The target was the iron-sulfur subunit of the cytochrome b6-f complex: MSESAAQEIPMSRRQLLSFVTGGAIAATTAATLYPVVLYFLPPSTAGGGEGVAAKDKEGKDISVSKLLAAATPGEPVLTLGLDVNGGDATYIVINDQKEIANFGINAVCTHLGCVVPWDNGAKQFKCPCHGSVYNADGGLERGPAPQPLALVKATVSDDKVLIAPWTEQDFRCTDLWCNKDPYWVK

The starting binder was a nanobody: QVQLVESGGGLVQAGGSLRLSCAASGFTGPIFRTWWYRQAPGKEREWVAAINSDGTKIWYADSVKGRFTISRDNAKNTVYLQMNSLKPEDTAVYYCNVMTRDKNGFINQYWGQGTQVTVSA

Co-folded model of the target and the binder:
Amino acid sequence: MSESAAQEIPMSRRQLLSFVTGGAIAATTAATLYPVVLYFLPPSTAGGGEGVAAKDKEGKDISVSKLLAAATPGEPVLTLGLDVNGGDATYIVINDQKEIANFGINAVCTHLGCVVPWDNGAKQFKCPCHGSVYNADGGLERGPAPQPLALVKATVSDDKVLIAPWTEQDFRCTDLWCNKDPYWVK
Amino acid sequence: QVQLVESGGGLVQAGGSLRLSCAASGFTGPIFRTWWYRQAPGKEREWVAAINSDGTKIWYADSVKGRFTISRDNAKNTVYLQMNSLKPEDTAVYYCNVMTRDKNGFINQYWGQGTQVTVSA
């Protein structure tokens, strides 16, 4: 028995060493298990390629409840979002029931890259730079723009709007190219 | 409830014919297009033929052009794929697909369960 004589301390030397040893083992075990557990946990759907949260002008995630409280039915809301080309301004589409649609519209004109405002009176996106006009779905109505506004996928999750690339067929297409990937999918 | 039901698949010898049907029910808004796709074992799903809502525009993949004919019967909400001069390489599960907009403006895509077509040499 190599036990030391204890002074009147709240804890004996052997108890103190056992506590320190047990604490070290617990800390080491937690430190080694933590990265293993994270490795096997599925990534969050917010980060798992389903999209990036749409941002306001201050770079904060947009709150769906606040956005809808202030929204006008049928009027799209311009946001900052990550689209197929990264960082382009994006419209969140609001229906007449004040619901966020499952698609959004890239706000960047396909002519030379102006951000296209919504004209609520005409129900059109009207580019002030060179006069391109797009319908409420972002479909091209009048040039000089050569293409419709790009689509994005929009999903409501955890009071956020997640923006991801639209890689499905373009629902606005009415011509022979309708069986091909949209022009922004490369 | 939205449903797409494919039928008309089966086993046929090379050079034979089959007629596939895609019956649609439960849709509340416009259907933009109906597609036929196929998927052979170990391959990616590939587009075969498409028809728009009023039947005025029809598309075919090069591999089936001249052999397959797509048509529709709007009274029955059914799209047909007539497959003639079948070859062993046409063996696949054939799916119909519909893209539609519901009354609230949401864009949805629906797939049927698929029907097996097997063409023996």

Residues are numbered sequentially along each chain, not by an antibody scheme. Every structure and binding outcome here was computed, not measured.

The site consisted mostly of loops. The binder's CDR3 lay along the target from Asn95 to Phe103, with binder Arg101 forming a salt bridge to target Asp137 and binder Ile107 resting against the target's Phe103, Trp166 and Phe171. CDR1, CDR2 and framework Trp47 met the target between Gln169 and Asn179. Each mutant was built on and compared with the reference, the best design up to that point.

M99Y was evaluated first, and the predicted verdict was a large loss. The binder's Met99, in CDR3, had rested against target Gln169 and Phe171. With tyrosine there, the binder could not be placed reliably on the target. A rigid ring may have been too bulky for a space that accepted a flexible chain.

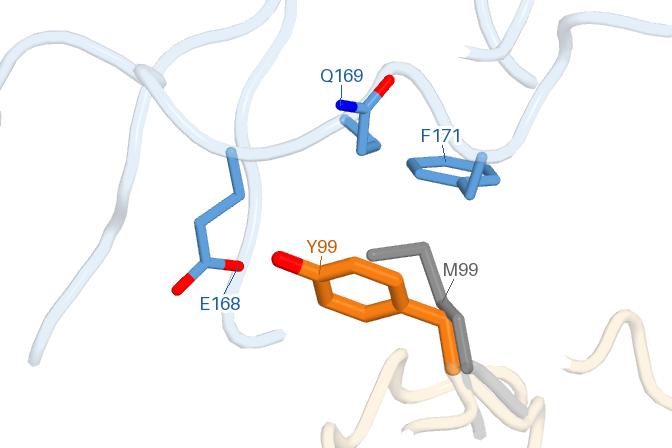
M99Y laid onto the earlier design's pose, with the old side chain gray, the new one orange, and target Glu168, Gln169 and Phe171 blue. The close-ups each come from a single predicted structure, whose polar contacts are dashed; only those that persist from model to model count as bonds in the text.

With F32H in place, the binder was predicted to underperform the reference. In CDR1, Phe32 had leaned on target Phe171, whereas histidine hydrogen-bonded to that residue's backbone. Binder Arg33 and Lys57 also lost hydrogen bonds to the target backbone at Asp170 and Thr174, so the new polar contact apparently did not repay what was given up.

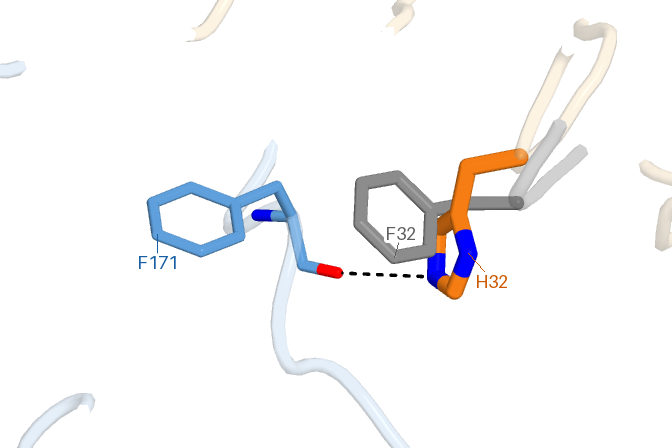
F32H beside target Phe171.

Within the binder, the R101S substitution sharply decreased predicted affinity. Serine is short and neutral, and could not reproduce the salt bridge from this CDR3 position to target Asp137. No dependable complex emerged, which suggested that the charge pair helped anchor the loop.

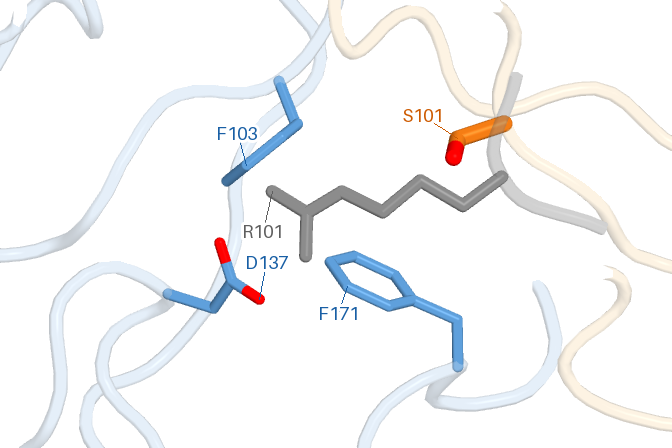
R101S with target Phe103, Asp137 and Phe171.

When N104Q was introduced, the modelled complex was about as tight as before. Both amides at this CDR3 position hydrogen-bonded to target Asn95 through their backbone, a contact that need not depend on side-chain length. The starting design remained the reference.

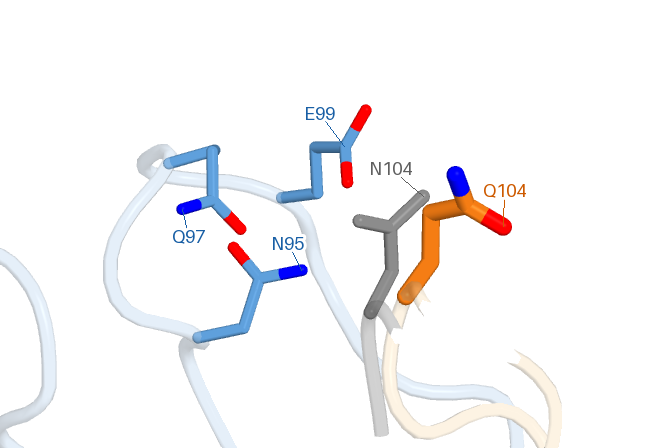
N104Q near target Asn95, Gln97 and Glu99.

For M99T+F106L+Q109H, all in CDR3, the computed verdict was a large loss. Binder Met99 had contacted target Gln169 and Phe171, Phe106 had covered target Ile100, Ala101 and Asn102, and Gln109 had grazed target Glu168. The mutant had no trustworthy binding geometry, and the damage could not be assigned to any single substitution.

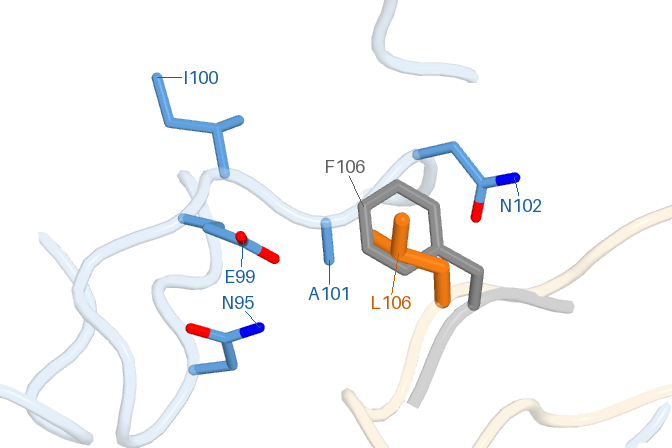
F106L with target Asn95, Ile100, Ala101 and Asn102.

Carrying N104R, the binder was predicted to outbind the reference. Arginine kept the backbone hydrogen bond to target Asn95 and added a salt bridge with target Glu99. Since neutral glutamine had made little difference here, a positive charge on a long side chain was the likely advantage. This mutant became the reference.

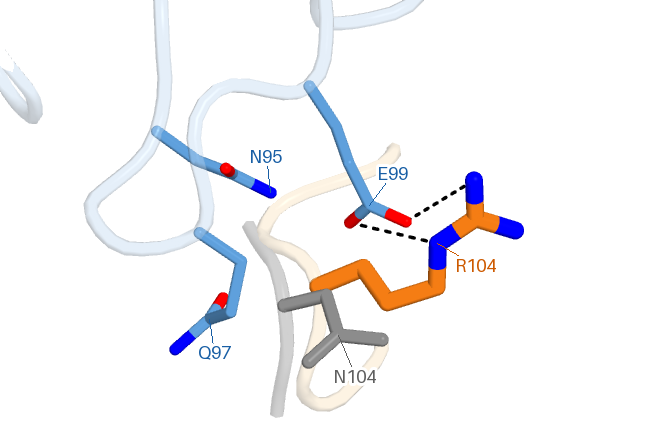
N104R near target Asn95, Gln97 and Glu99.

The combined substitutions M99V+G105L+F106Q increased the binder's predicted affinity. Val99 kept contact with target Phe171 but let go of Gln169. Where binder Gly105 had only brushed target Phe103, leucine lay against target Asn95 and Ala101 and made a backbone-to-backbone hydrogen bond with Asn102. Binder Gln106 traded part of the phenylalanine's packing for a hydrogen bond to the backbone of target Ile100, while staying against Asn102.

The binder also shifted, bringing its Trp35 onto target Phe171 and Cys173 and its Tyr37 onto target Cys178, while its Trp47 left target Asn179 and its Trp59 left target Asp175. A closer fit along CDR3 may have driven the gain, though no substitution was tested alone. All three were carried forward.

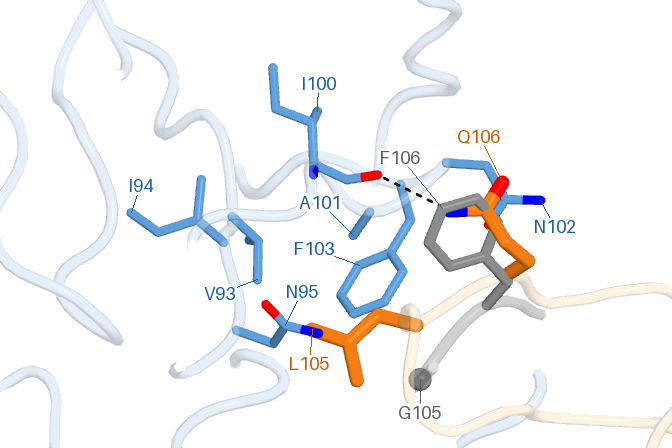
F106Q and G105L with target Asn95, Ile100, Ala101, Asn102 and Phe103.

When L105K was introduced, the predicted complex was much weaker. Lysine retained the contact with target Ala101 and the backbone bond to Asn102, but no longer rested on Asn95. The binder moved, and despite some new contacts, its Trp35 came off target Phe171 and its Tyr37 off target Cys178. This spot seemed to suit a branched hydrophobic side chain better than a charged one, which is costly to withdraw from water.

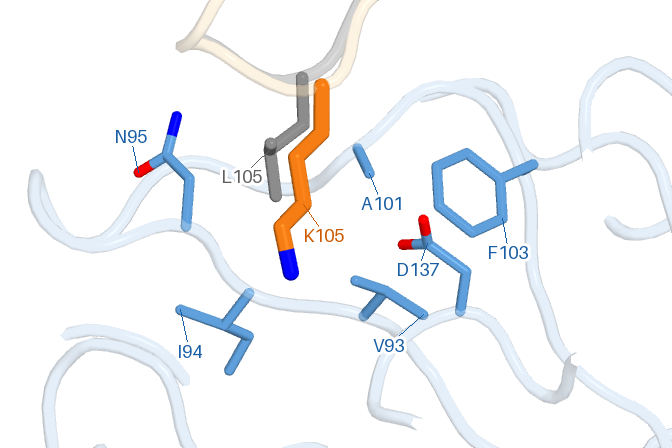
L105K among target Val93, Ile94, Asn95, Ala101 and Phe103.

Next came K103N+Q106M+I107Y, and the predicted verdict was a heavy loss. Binder Asn103 preserved lysine's backbone bond to target Asn95, while Met106 touched target Ala101 and Asn102 without glutamine's bond to Ile100. Binder Tyr107 lost target Trp166 and hydrogen-bonded to target Asp137, and the binder's Arg101 salt bridge disappeared. The tyrosine may have displaced arginine from its partner, but the accompanying substitutions left that uncertain.

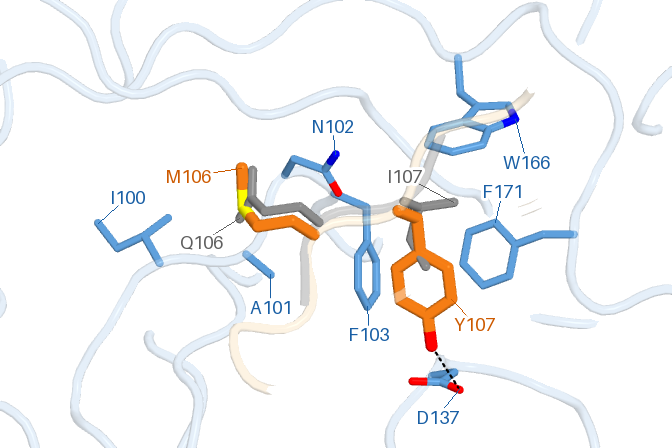
I107Y and Q106M with target Ile100, Asn102, Phe103, Asp137, Trp166 and Phe171.

With I107P in place, the binder was expected to fall far short of the reference. Ile107 had both nestled against the target's aromatic cluster and hydrogen-bonded through its backbone to target Asn102. Proline lacks an amide hydrogen and restricts backbone shape, so it plausibly disturbed both roles, although no reliable bound structure was obtained to show this.

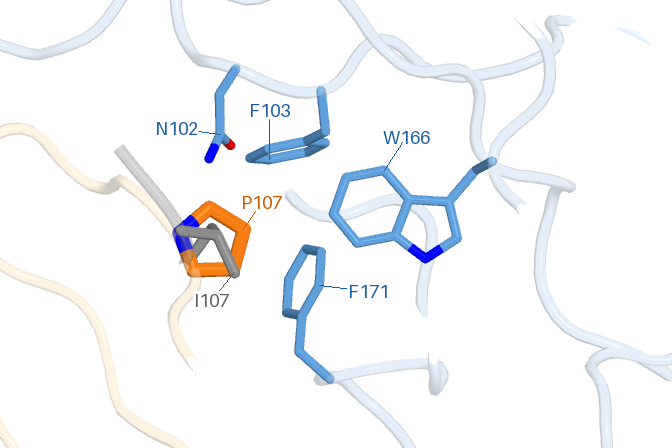
I107P with target Asn102, Phe103, Trp166 and Phe171.

The R101Y substitution greatly lowered the binder's computed affinity. As with serine, its placement on the target became uncertain. Tyrosine offered bulk and a hydroxyl but no positive charge for target Asp137, suggesting that size could not stand in for the salt bridge.

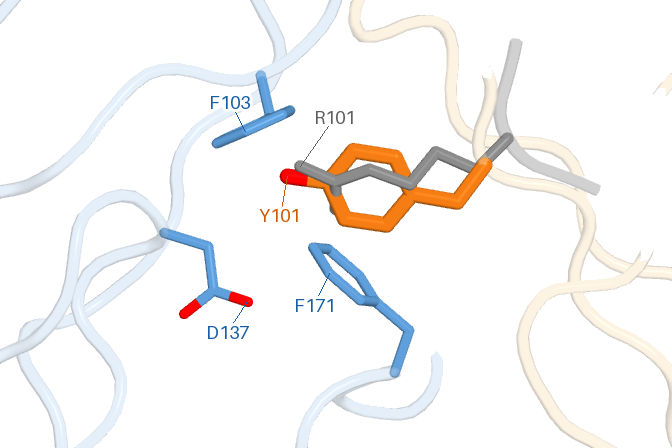
R101Y with target Phe103, Asp137 and Phe171.

When G29S was introduced, the modelled complex was tighter. Neither glycine nor serine at this CDR1 position made a persistent contact with the target, so the contacts did not explain the gain. Serine might have limited the loop's flexibility, but that was conjecture. The substitution joined the reference.

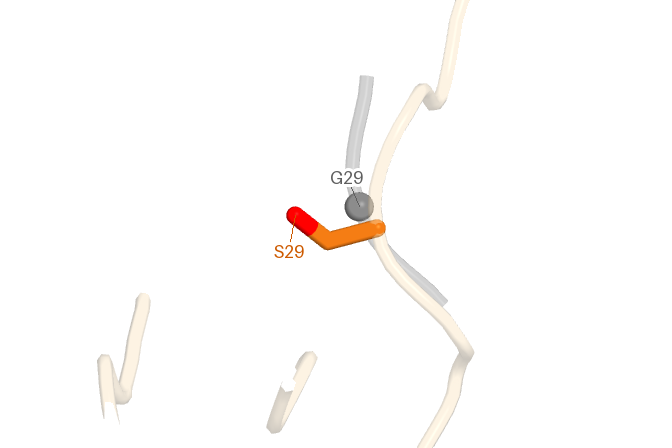
G29S, with no target residue close enough to be drawn.

For F32Y, the predicted verdict was neutral. By this stage the binder's Phe32 only skimmed target Phe171, and tyrosine did the same. Binder Arg33 gained a hydrogen bond to the backbone of target Cys173 without evident benefit, and the reference kept phenylalanine.

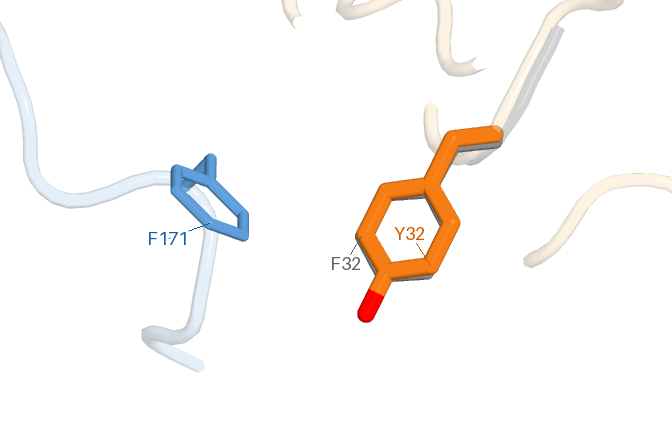
F32Y beside target Phe171.

With R33Y in place, the binder was predicted to bind far less well than the reference. In CDR1, Arg33 had lightly touched the target from Phe171 to Thr174, while tyrosine grazed only Phe171 and Thr174. The cost may have been indirect: although contacts formed elsewhere, binder Trp35 lost its hydrogen bond to the backbone of target Cys173, and binder Trp47 came away from target Thr174 and Asp175.

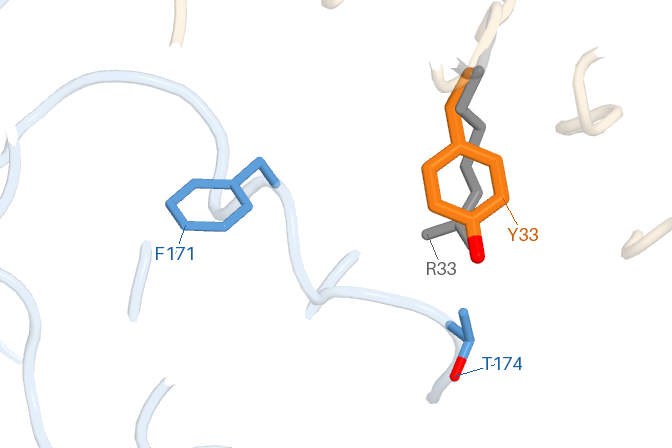
R33Y near target Phe171 and Thr174, with the old binder laid onto the new pose.

Within the binder, R101Q steeply reduced predicted affinity. Glutamine, though polar and fairly long, made no lasting target contact in place of the bridge to target Asp137, and binder Tyr37 lost its packing against target Gln169. Small, aromatic and amide replacements had now all fared badly, pointing to a need for arginine's charge and reach.

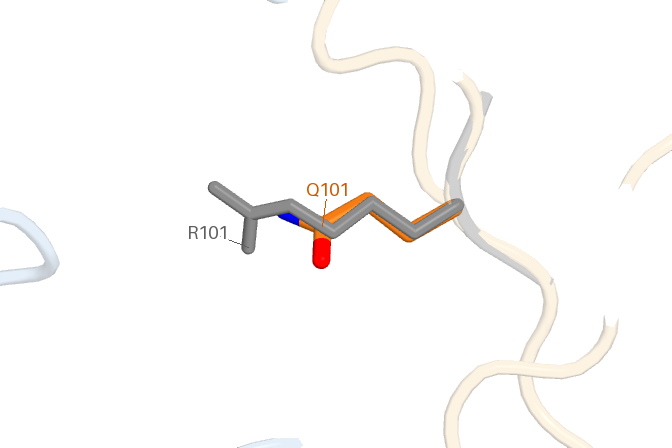
R101Q, with the old binder laid onto the new pose and no target residue near enough to be drawn.

When R104N+I107V+Q109E was introduced, the computed complex was far weaker. Binder Asn104 still touched target Glu99 but formed no salt bridge, and the shorter Val107 no longer reached target Trp166. Binder Gln109 had hydrogen-bonded to the backbone of target Gln169, whereas glutamate put a negative charge near target Glu168. Each change looked unfavorable, but their shares could not be separated.

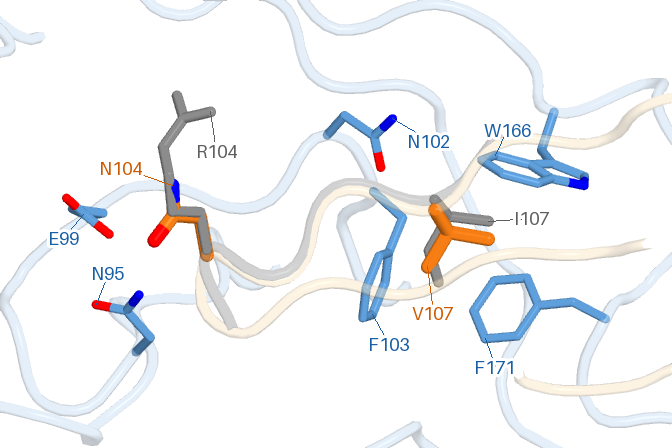
I107V and R104N with target Glu99, Phe103, Trp166 and Phe171.

F32I+R33T+K103R was evaluated, and the predicted verdict was a loss. Binder Ile32 and Thr33 gave up the light contacts around target Phe171, while Arg103 kept the backbone bond to target Asn95. Binder Trp35 gained target Cys178 but lost Phe171 and its bond to Cys173, and binder Trp47 left target Thr174. The resemblance to R33Y hinted that Arg33 helped seat these tryptophans, though this mutant did not isolate it.

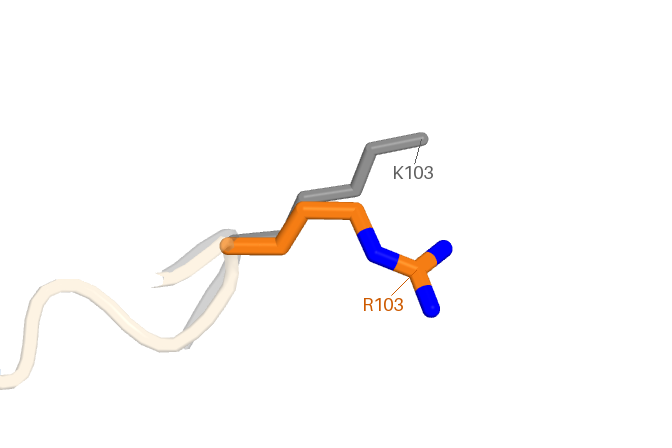
K103R, with no target residue within drawing range.

The best design overall was the reference established by G29S. It carried G29S+M99V+N104R+G105L+F106Q, had a confidently modelled interface, and was predicted to bind far better than the starting nanobody.

Its sequence was: QVQLVESGGGLVQAGGSLRLSCAASGFTSPIFRTWWYRQAPGKEREWVAAINSDGTKIWYADSVKGRFTISRDNAKNTVYLQMNSLKPEDTAVYYCNVVTRDKRLQINQYWGQGTQVTVSA

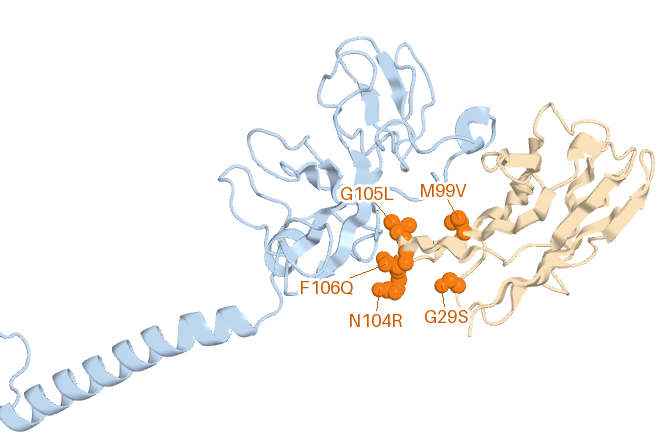
The whole final complex, with the target pale blue, the binder pale orange and the side chains that differ from the start as orange spheres.

Taken together, the predictions favored a CDR3 that paired arginines with the target's acids: binder Arg101 with Asp137, and binder Arg104 with Glu99. They favored isoleucine at binder position 107, which reached target Phe103, Trp166 and Phe171 while its backbone bonded to Asn102. As a group, they also favored a compact Val99 against target Phe171, a hydrophobic Leu105 against target Asn95 and Ala101, and a polar Gln106 bonded to the target backbone. Outside CDR3, the preferred design set its aromatic Trp35, Tyr37, Trp47 and Trp59 along the target from Gln169 to Asn179, kept Arg33, and gained from Ser29 without a steady contact.

The predictions disfavored neutral residues at binder position 101, tyrosine at 33 or 99, histidine at 32, lysine at 105 and proline at 107. More tentatively, since these appeared only in combinations, they argued against tyrosine or valine at binder position 107 and against an acid at 109, close to the target's Glu168.